The target is mitochondrial hydroxymethylglutaryl-CoA lyase, an enzyme of ketone body production and leucine breakdown. Its site combines a largely hydrophobic helical face, neighbouring loops and an exposed strand.

Target sequence: YVRFFSVSWQVAAGAREVSIFGAASELFTKKNINCSIEESLERFRDVLSAAKEASIPVRGYVSCVLGCPYEGKIAPSKVAEVSKKMYAMGCYEISLGDTIGVGTPGDMKEMLSAVMKEVPVEALAVHCHDTYGQALANTLVALQMGVSVVDSSVAGLGGCPYAQGASGNVATEDMVYMLHGLGIHTGVELPKLLEAGAFICKTLNRRTNSKVAQALCKL

Starting binder, a 68-residue miniprotein: GDFEVREIEVDGETFYLLMFFDEDGRLQSAEVFDKDGDQPENLLVVLENEEDEDGNPVVRIVEVKLLR

Backbone model:
């Protein structure tokens, strides 16, 4: 069973959780929140303390795990270091984000191998952007290595606004199509998901980024 | 599961709330988009599963605000 996670958790009903957004890149952190990685971690400690007092779980997100628009390549050991620190501070889950979508399957394998030495695989998620068309392949590698949580967005909408060439999140429709073909239960009815994606794209006057939705519309 | 889209306005800005429901009609998940299709990180939306007088599930928007 693979659990899907929307990046808009602050709207989730019934259960409340907080996300904190870190990065594995000093330059990305400086550009986005005007501090160092270590300073960002100190700010997160305050959030985690407040959330613990309120009995609210905290999910950690780490940007740039396969590359940074400002620094280029990011060492897998740096990703593991940041992930370890966020997990040790109390994040129940660490989502590993390929912010600019530059990663390939080999990069995903190398990065995950390093992170899994520090964080249990059961506490990991992957967040792959499809900028270079690799999100599904990278996700498949992560699944084969034991990751069971995947971040995606309906119609592939949204994405990091700071990423060069950001085409957005991997489409939930494309992910579900792949997972169902693997015999994996998702709790998602693909026809209903496709209908919702078409509705929201029409509402926003945008074309879907989902290849599955595009193919089914032509048929 | 079914879905619903609600338009919400906060401080003159328009957002779209896409909600997915399970087979019992309870809110399963939601995504928020601004008018450009981007996902706002500075918007709080609080939703509650409630029931009407006939016991049918309904979702109420409890709070909507922009965060700093």
């Amino acid at each position: 069973y693979v659990r899907f996670f929307s990046v808009s958790w602050q709207v989730a009903a019934g259960a409340r959780e907080v996300s904190i957004f870190g990065a594995a890149s000093e330059l990305f952190t400086k550009k986005n929140i005007n501090c160092s990685i270590e300073e960002s971690l100190e700010r997160f400690r305050d959030v985690l303390s407040a959330a613990k007092e309120a009995s609210i779980p905290v999910r950690g997100y780490v940007s740039c795990v396969l590359g940074c628009p400002y620094e280029g390549k990011i060492a897998p050991s740096k990703v593991a270091e940041v992930s370890k620190k966020m997990y040790a501070m109390g994040c129940y889950e660490i989502s590993l984000g390929d912010t600019i979508g530059v990663g390939t399957p080999g990069d995903m394998k190398e990065m995950l191998s390093a992170v899994m030495k520090e964080v249990p695989v059961e506490a990991l998620a992957v967040h792959c952007h499809d900028t270079y068309g690799q999100a599904l392949a990278n996700t498949l590698v992560a699944l084969q290595m034991g990751v069971s949580v995947v971040d995606s967005s309906v119609a592939g909408l949204g994405g990091c606004p700071y990423a060069q060439g950001a085409s957005g999140n991997v489409a939930t429709e494309d992910m579900v199509y792949m997972l169902h073909g693997l015999g994996i239960h998702t709790g998602v009815e693909l026809p209903k998901l496709l209908e919702a994606g078409a509705f929201i794209c029409k509402t926003l006057n945008r074309r879907t980024n989902s290849k599955v939705a595009q193919a089914l519309c032509k048929l | 599961g079914d879905f619903e889209v609600r338009e919400i306005e906060v401080d003159g800005e328009t957002f779209y709330l896409l909600m997915f429901f399970d087979e019992d009609g309870r809110l399963q998940s939601a995504e928020v988009f601004d008018k450009d299709g981007d996902q706002p990180e500075n918007l709080l939306v609080v939703l509650e599963n409630e029931e009407d007088e006939d016991g049918n599930p309904v979702v109420r928007i409890v709070e909507v605000k922009l965060l700093r």

Initially, the binder's sheet lies against target Ala196, Phe199, Ile200 and Leu204, with polar contacts around target Ser153. All structures and effects on binding here are computed, not measured. Residues below belong to the binder unless marked as the target's.

## Variant 1

Leu17 to Val, Ala30 to Thr and Glu31 to Gly together come out far behind the start in the prediction. Glu31 normally hydrogen-bonds to target Ser153 and the backbone of target Val154, while the other two make little contact. Losing those bonds is a plausible cause, but the variant cannot be placed reliably enough to check.

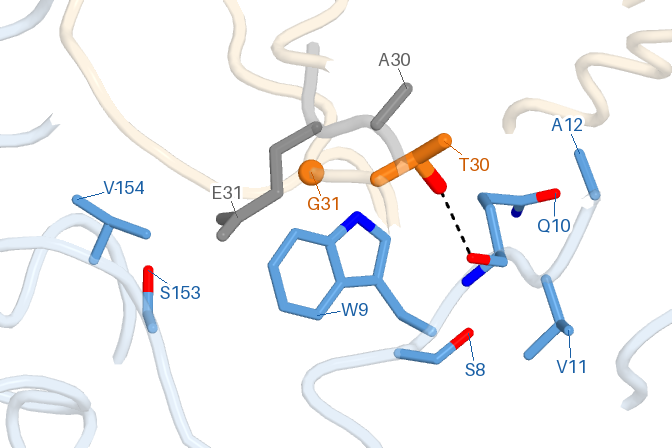
Glu31 to Gly and Ala30 to Thr near target Val11, Ser153 and Val154, with old side chains gray, new ones orange and target residues blue. These views use one predicted model apiece and draw its polar contacts as dashes; the description keeps to bonds found in a majority of the models.

## Variant 2

Val32 to Ile comes out about level with the start and is not kept. Valine only grazes target Ser8, and isoleucine finds no steady partner, so the extra carbon seems to add nothing.

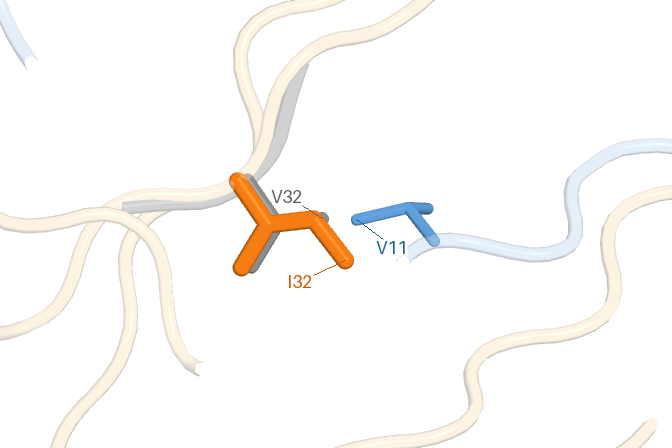
Val32 to Ile beside target Val11.

## Variant 3

The prediction puts Glu31 to Leu, Asp34 to Glu and Leu47 to Phe far behind the start. No reliable bound arrangement emerges. Leucine cannot make glutamate's side-chain hydrogen bonds, which may matter, although the other swaps could contribute.

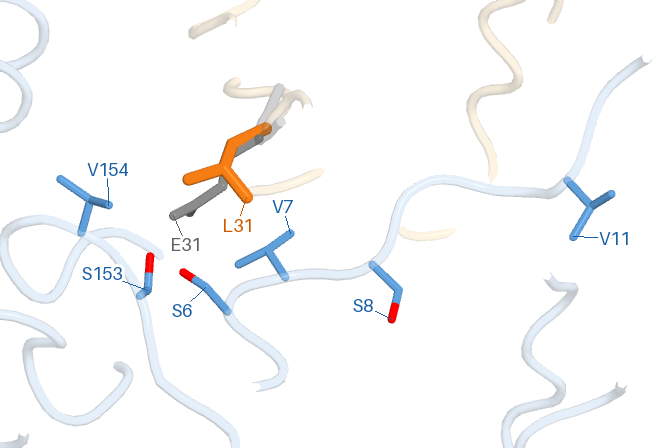
Glu31 to Leu near target Ser6, Ser153 and Val154.

## Variant 4

Phe3 to Trp comes out ahead in the prediction and becomes the running best. On the first strand, tryptophan keeps phenylalanine's contacts with target Glu195, Ala196 and Phe199, reaches target Lys192 and hydrogen-bonds to target Glu195. A broad ring with an NH donor probably suits this patch, where hydrophobic and charged residues meet.

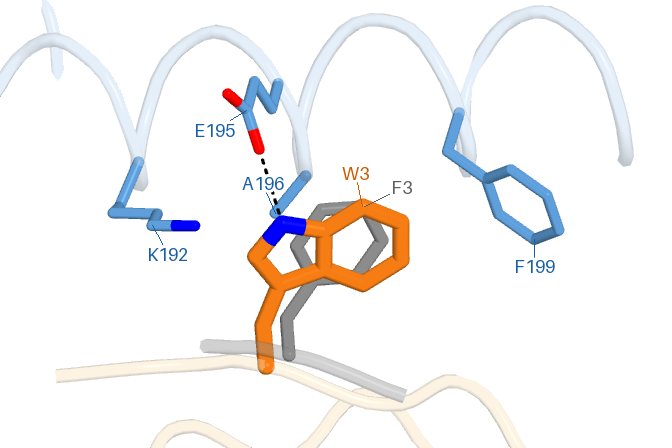
Phe3 to Trp against target Lys192, Glu195, Ala196 and Phe199.

## Variant 5

With Glu31 to Ser, Gln39 to Phe and Leu43 to Asp, the design falls far behind the running best. Serine loses glutamate's hydrogen bonds, presumably for lack of reach, and phenylalanine loses glutamine's bond to target Asn169. Asp43 finds no partner, and the whole binder shifts.

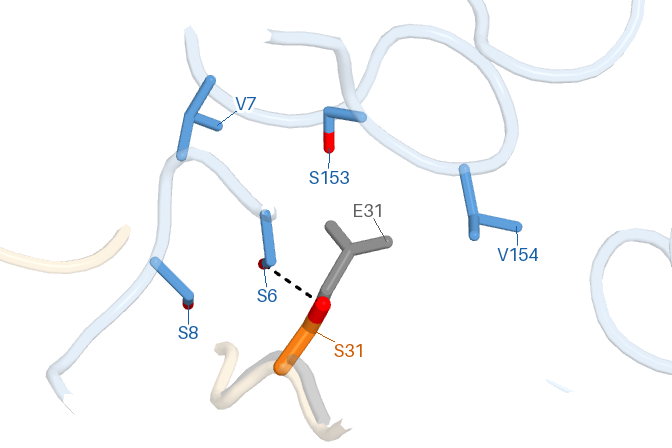
Glu31 to Ser near target Ser6, Ser8, Ser153 and Val154.

## Variant 6

Phe33 to Leu, Gly37 to Glu and Gln39 to Thr come out far behind in the prediction. Leu33 still touches target Leu157 and Ile200 but misses target Leu204. Thr39 gives up target Val7 and Asn169, and Glu37 only skims the surface. The shorter side chains at 33 and 39 may leave the site underfilled.

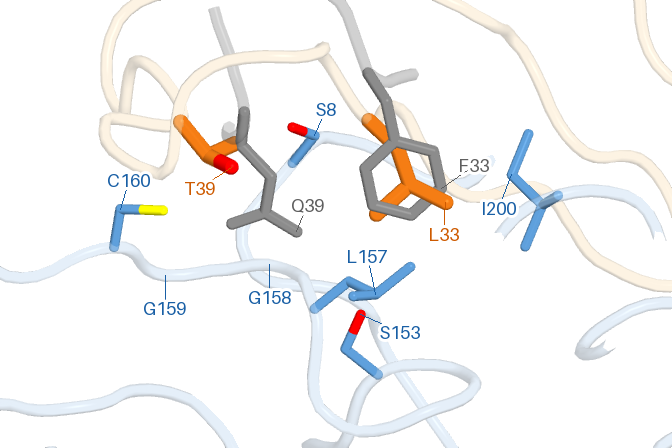
Gln39 to Thr and Phe33 to Leu near target Leu157, Gly158 and Ile200.

## Variant 7

Gly1 to Ser, Gln39 to His and Val46 to Tyr move ahead in the prediction, and all are carried forward. The Ser1 backbone hydrogen-bonds to target Glu189, while His39 bonds to target Ser153 instead of target Asn169. Where valine merely brushes the surface, Tyr46 rests against target Ala12 and Arg16 and bonds to the backbone of target Gly14. Any of these could supply the gain.

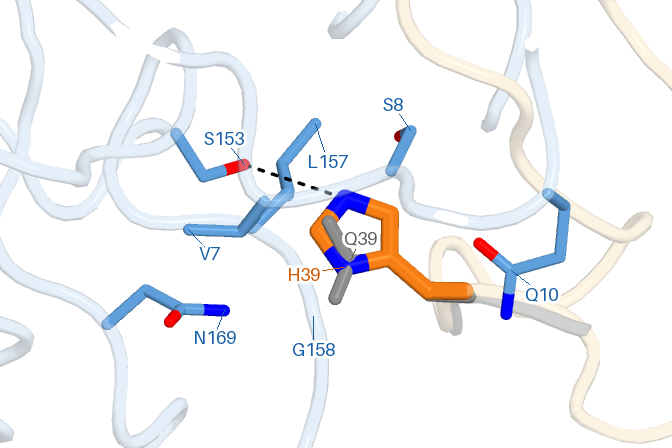
Gln39 to His among target Val7, Ser153, Gly158 and Asn169.

## Variant 8

Combining Met19 to Ile, Gly37 to Ala and Leu44 to Phe puts the design ahead, making it the running best. Ala37 keeps the loop's backbone hydrogen bond to target Gly158 and adds contact with target Leu204 and Arg206. Position 19 stays off the interface, and position 44 loosens against target Gln10. The added methyl is thus the likeliest contributor, though it is not tested alone.

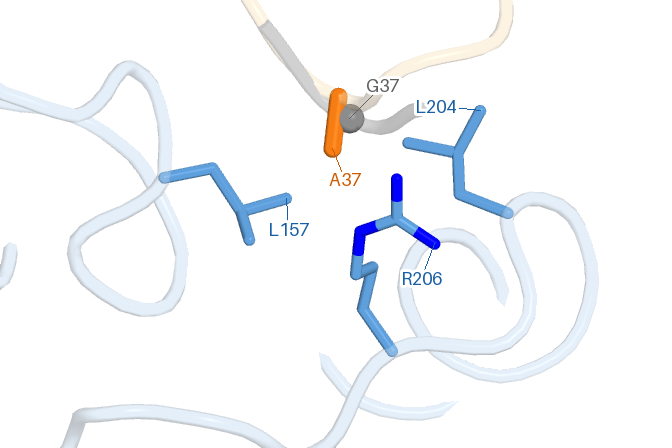
Gly37 to Ala beside target Leu157, Leu204 and Arg206.

## Variant 9

Trp3 to Asn, Phe20 to Leu and Gln28 to Leu come out behind in the prediction. Asn3 loses target Glu195 and Phe199, Leu20 loses target Ala196, and Leu28 trades a hydrogen bond to the backbone of target Gly187 for contact with target Val188. New contacts apparently fail to make up for removing two rings from the helical face.

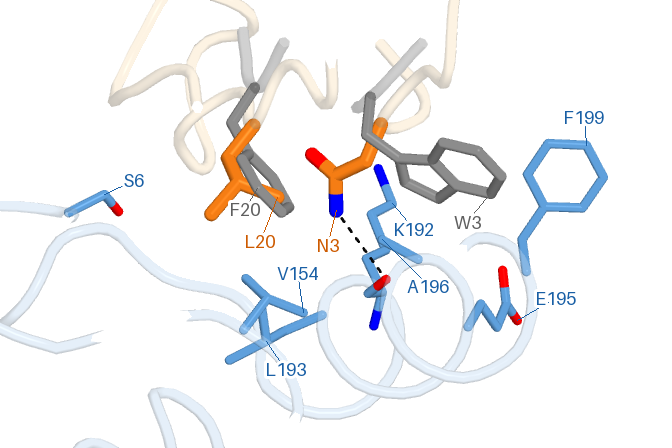
Trp3 to Asn and Phe20 to Leu near target Val154, Ala196 and Phe199.

## Variant 10

On its own, Glu48 to Pro lands far behind the running best. The glutamate hardly meets the target, so its contacts don't explain this. Proline lacks a backbone NH and may distort the fourth strand, which runs along the target's strand. Consistent with that, the binder shifts and loses contacts with target Val11, Ala13 and Ser153.

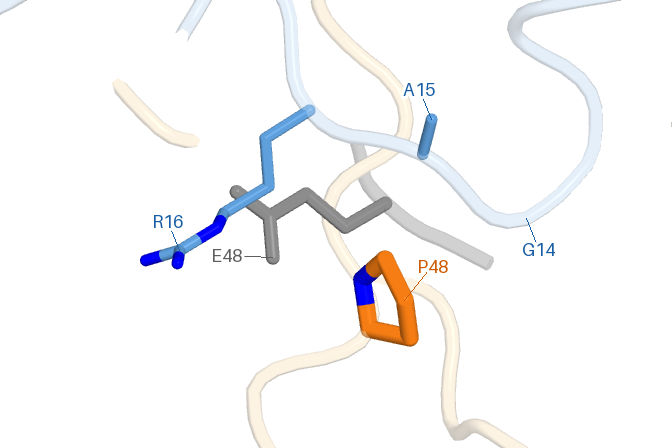
Glu48 to Pro near target Gly14 and Arg16, with the old binder laid onto the new pose.

## Variant 11

The prediction places Trp3 to Ile behind. Isoleucine touches target Leu193 and Ala196 but gives up target Lys192, Phe199 and the hydrogen bond to target Glu195. Hydrophobicity alone seems a poor substitute for the indole's breadth and donor group.

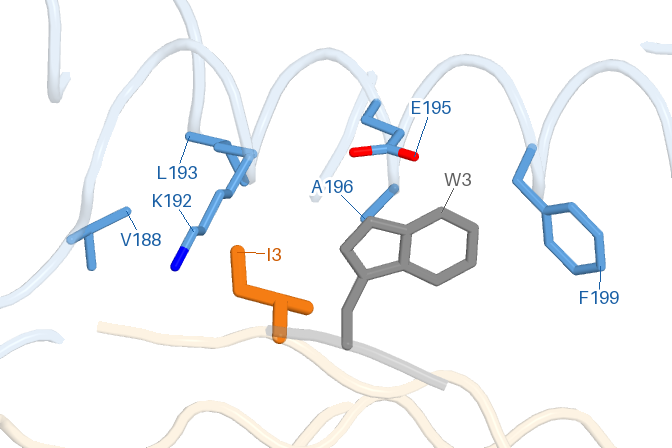
Trp3 to Ile against target Lys192, Leu193, Glu195, Ala196 and Phe199.

## Variant 12

Leu27 to Val, Phe33 to Ser and Leu43 to Thr trail the running best by a wide margin. Serine scarcely reaches target Leu157, Ile200 and Leu204, the hydrophobic cluster that phenylalanine covers. The binder shifts, and position 27 moves from target Ala13 to target Gln10. Uncovering the cluster is a likely cost.

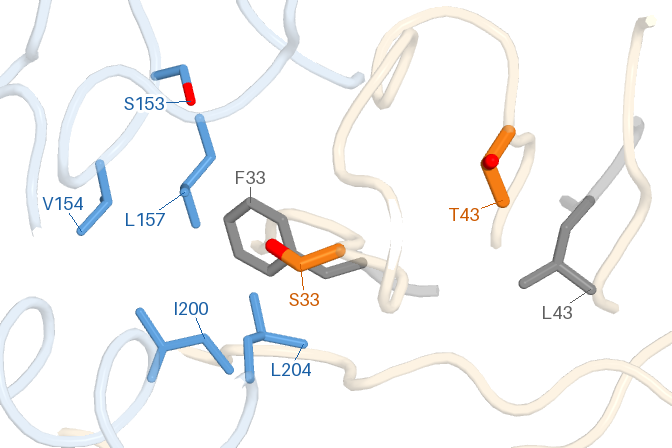
Phe33 to Ser and Leu43 to Thr, with target Leu157, Ile200 and Leu204.

## Variant 13

Glu31 to Arg, Val45 to Ala and Tyr46 to Leu come out far behind in the prediction. Arginine, a donor replacing an acceptor, loses the hydrogen bond to the backbone of target Val154. Position 45 loses its backbone pairing with target Gln10 and Ala12, and Leu46 retains only target Arg16. Both the loop and strand contacts appear weakened.

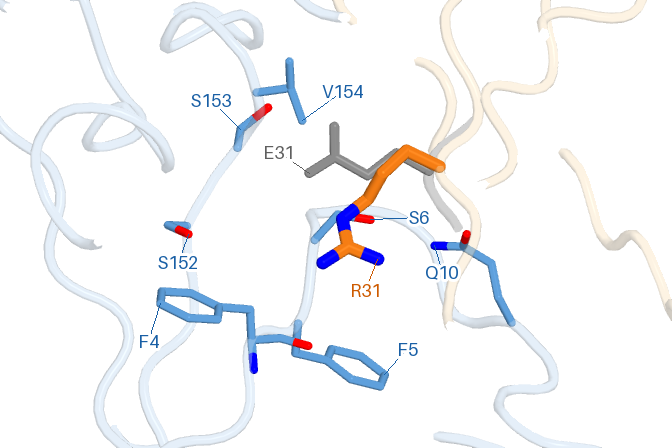
Glu31 to Arg near target Ser6, Ser153 and Val154.

## Variant 14

Swapping Ser1 to Gly, Glu31 to Thr and Tyr46 to Val leaves the design behind. Threonine hydrogen-bonds to target Ser6 instead of target Val154, and valine loses tyrosine's close fit against target Ala12 and Arg16. Either could matter, while position 1 makes only glancing contact before and after.

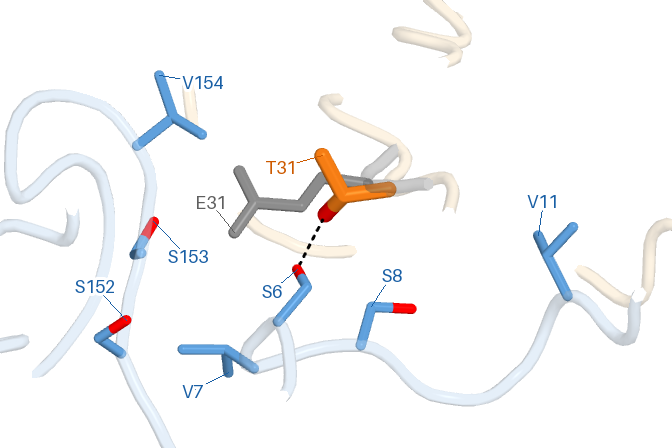
Glu31 to Thr near target Ser6, Ser8, Ser153 and Val154.

## Variant 15

Asp34 to Phe, Leu43 to Ser and Phe44 to Thr fall far behind in the prediction. All three positions only brush the target in either form, so direct contacts explain little. The loop between them may rearrange, since Asp36 and Ala37 lose their backbone hydrogen bonds to target Arg206 and Gly158.

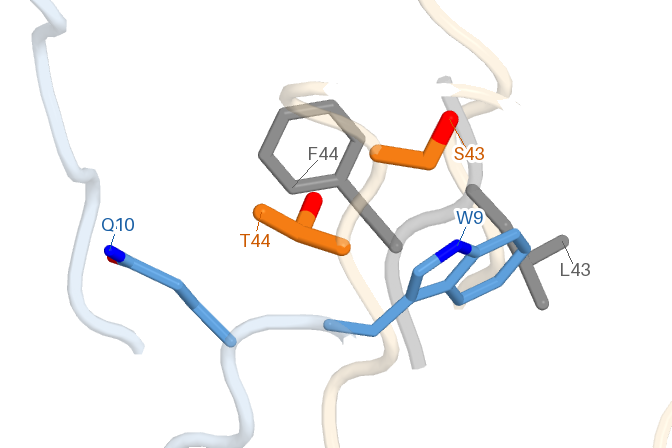
Phe44 to Thr and Leu43 to Ser beside target Trp9 and Gln10.

## Variant 16

Lys35 to Leu, Ala37 to Asn and Leu43 to Gln come out far behind the running best. Leu35 gains contact with target Leu204 and Arg206, and Gln43 with target Trp9 and Gln10. However, Asn37 loses alanine's snug fit and its backbone bond to target Gly158, suggesting little room for a larger side chain.

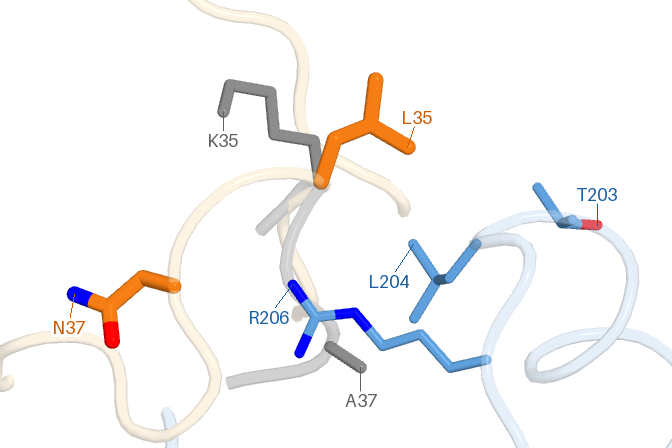
Ala37 to Asn and Lys35 to Leu near target Leu204 and Arg206, with the old binder laid onto the new pose.

## What the predictions favor

The overall best is variant 8, far ahead of the start in the prediction. It carries Phe3 to Trp, Gly1 to Ser, Gln39 to His, Val46 to Tyr, Met19 to Ile, Gly37 to Ala and Leu44 to Phe.

Final sequence: SDWEVREIEVDGETFYLLIFFDEDGRLQSAEVFDKDADHPENLFVYLENEEDEDGNPVVRIVEVKLLR

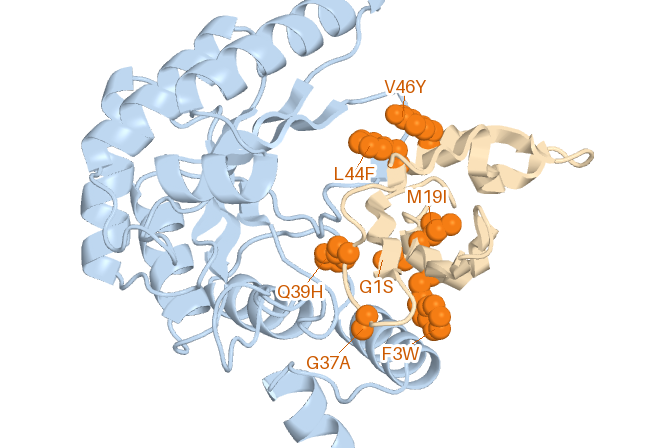
The final complex, with the target pale blue, the binder pale orange and side chains that differ from the start as orange spheres.

Over the target's helical face, the predictions favor broad aromatic side chains. Trp3 has the cleanest support, from single swaps, while the case for Phe20 and Phe33 rests on combined ones.

Around target Ser153 and Val154, they favor hydrogen-bonding groups with enough reach, here Glu31 and His39. Every variant replacing Glu31 comes out behind, though always with other swaps. Small Ala37 fits beside target Gly158. Along the target's strand, Val45 and Leu47 supply backbone pairing, and Tyr46 adds aromatic contact.

The predictions argue against shrinking the interface aromatics, removing the carboxylate at 31, crowding position 37 or putting proline at 48. Polar replacements for Leu43 also call for caution: it makes little contact, yet every combination containing one falls far behind.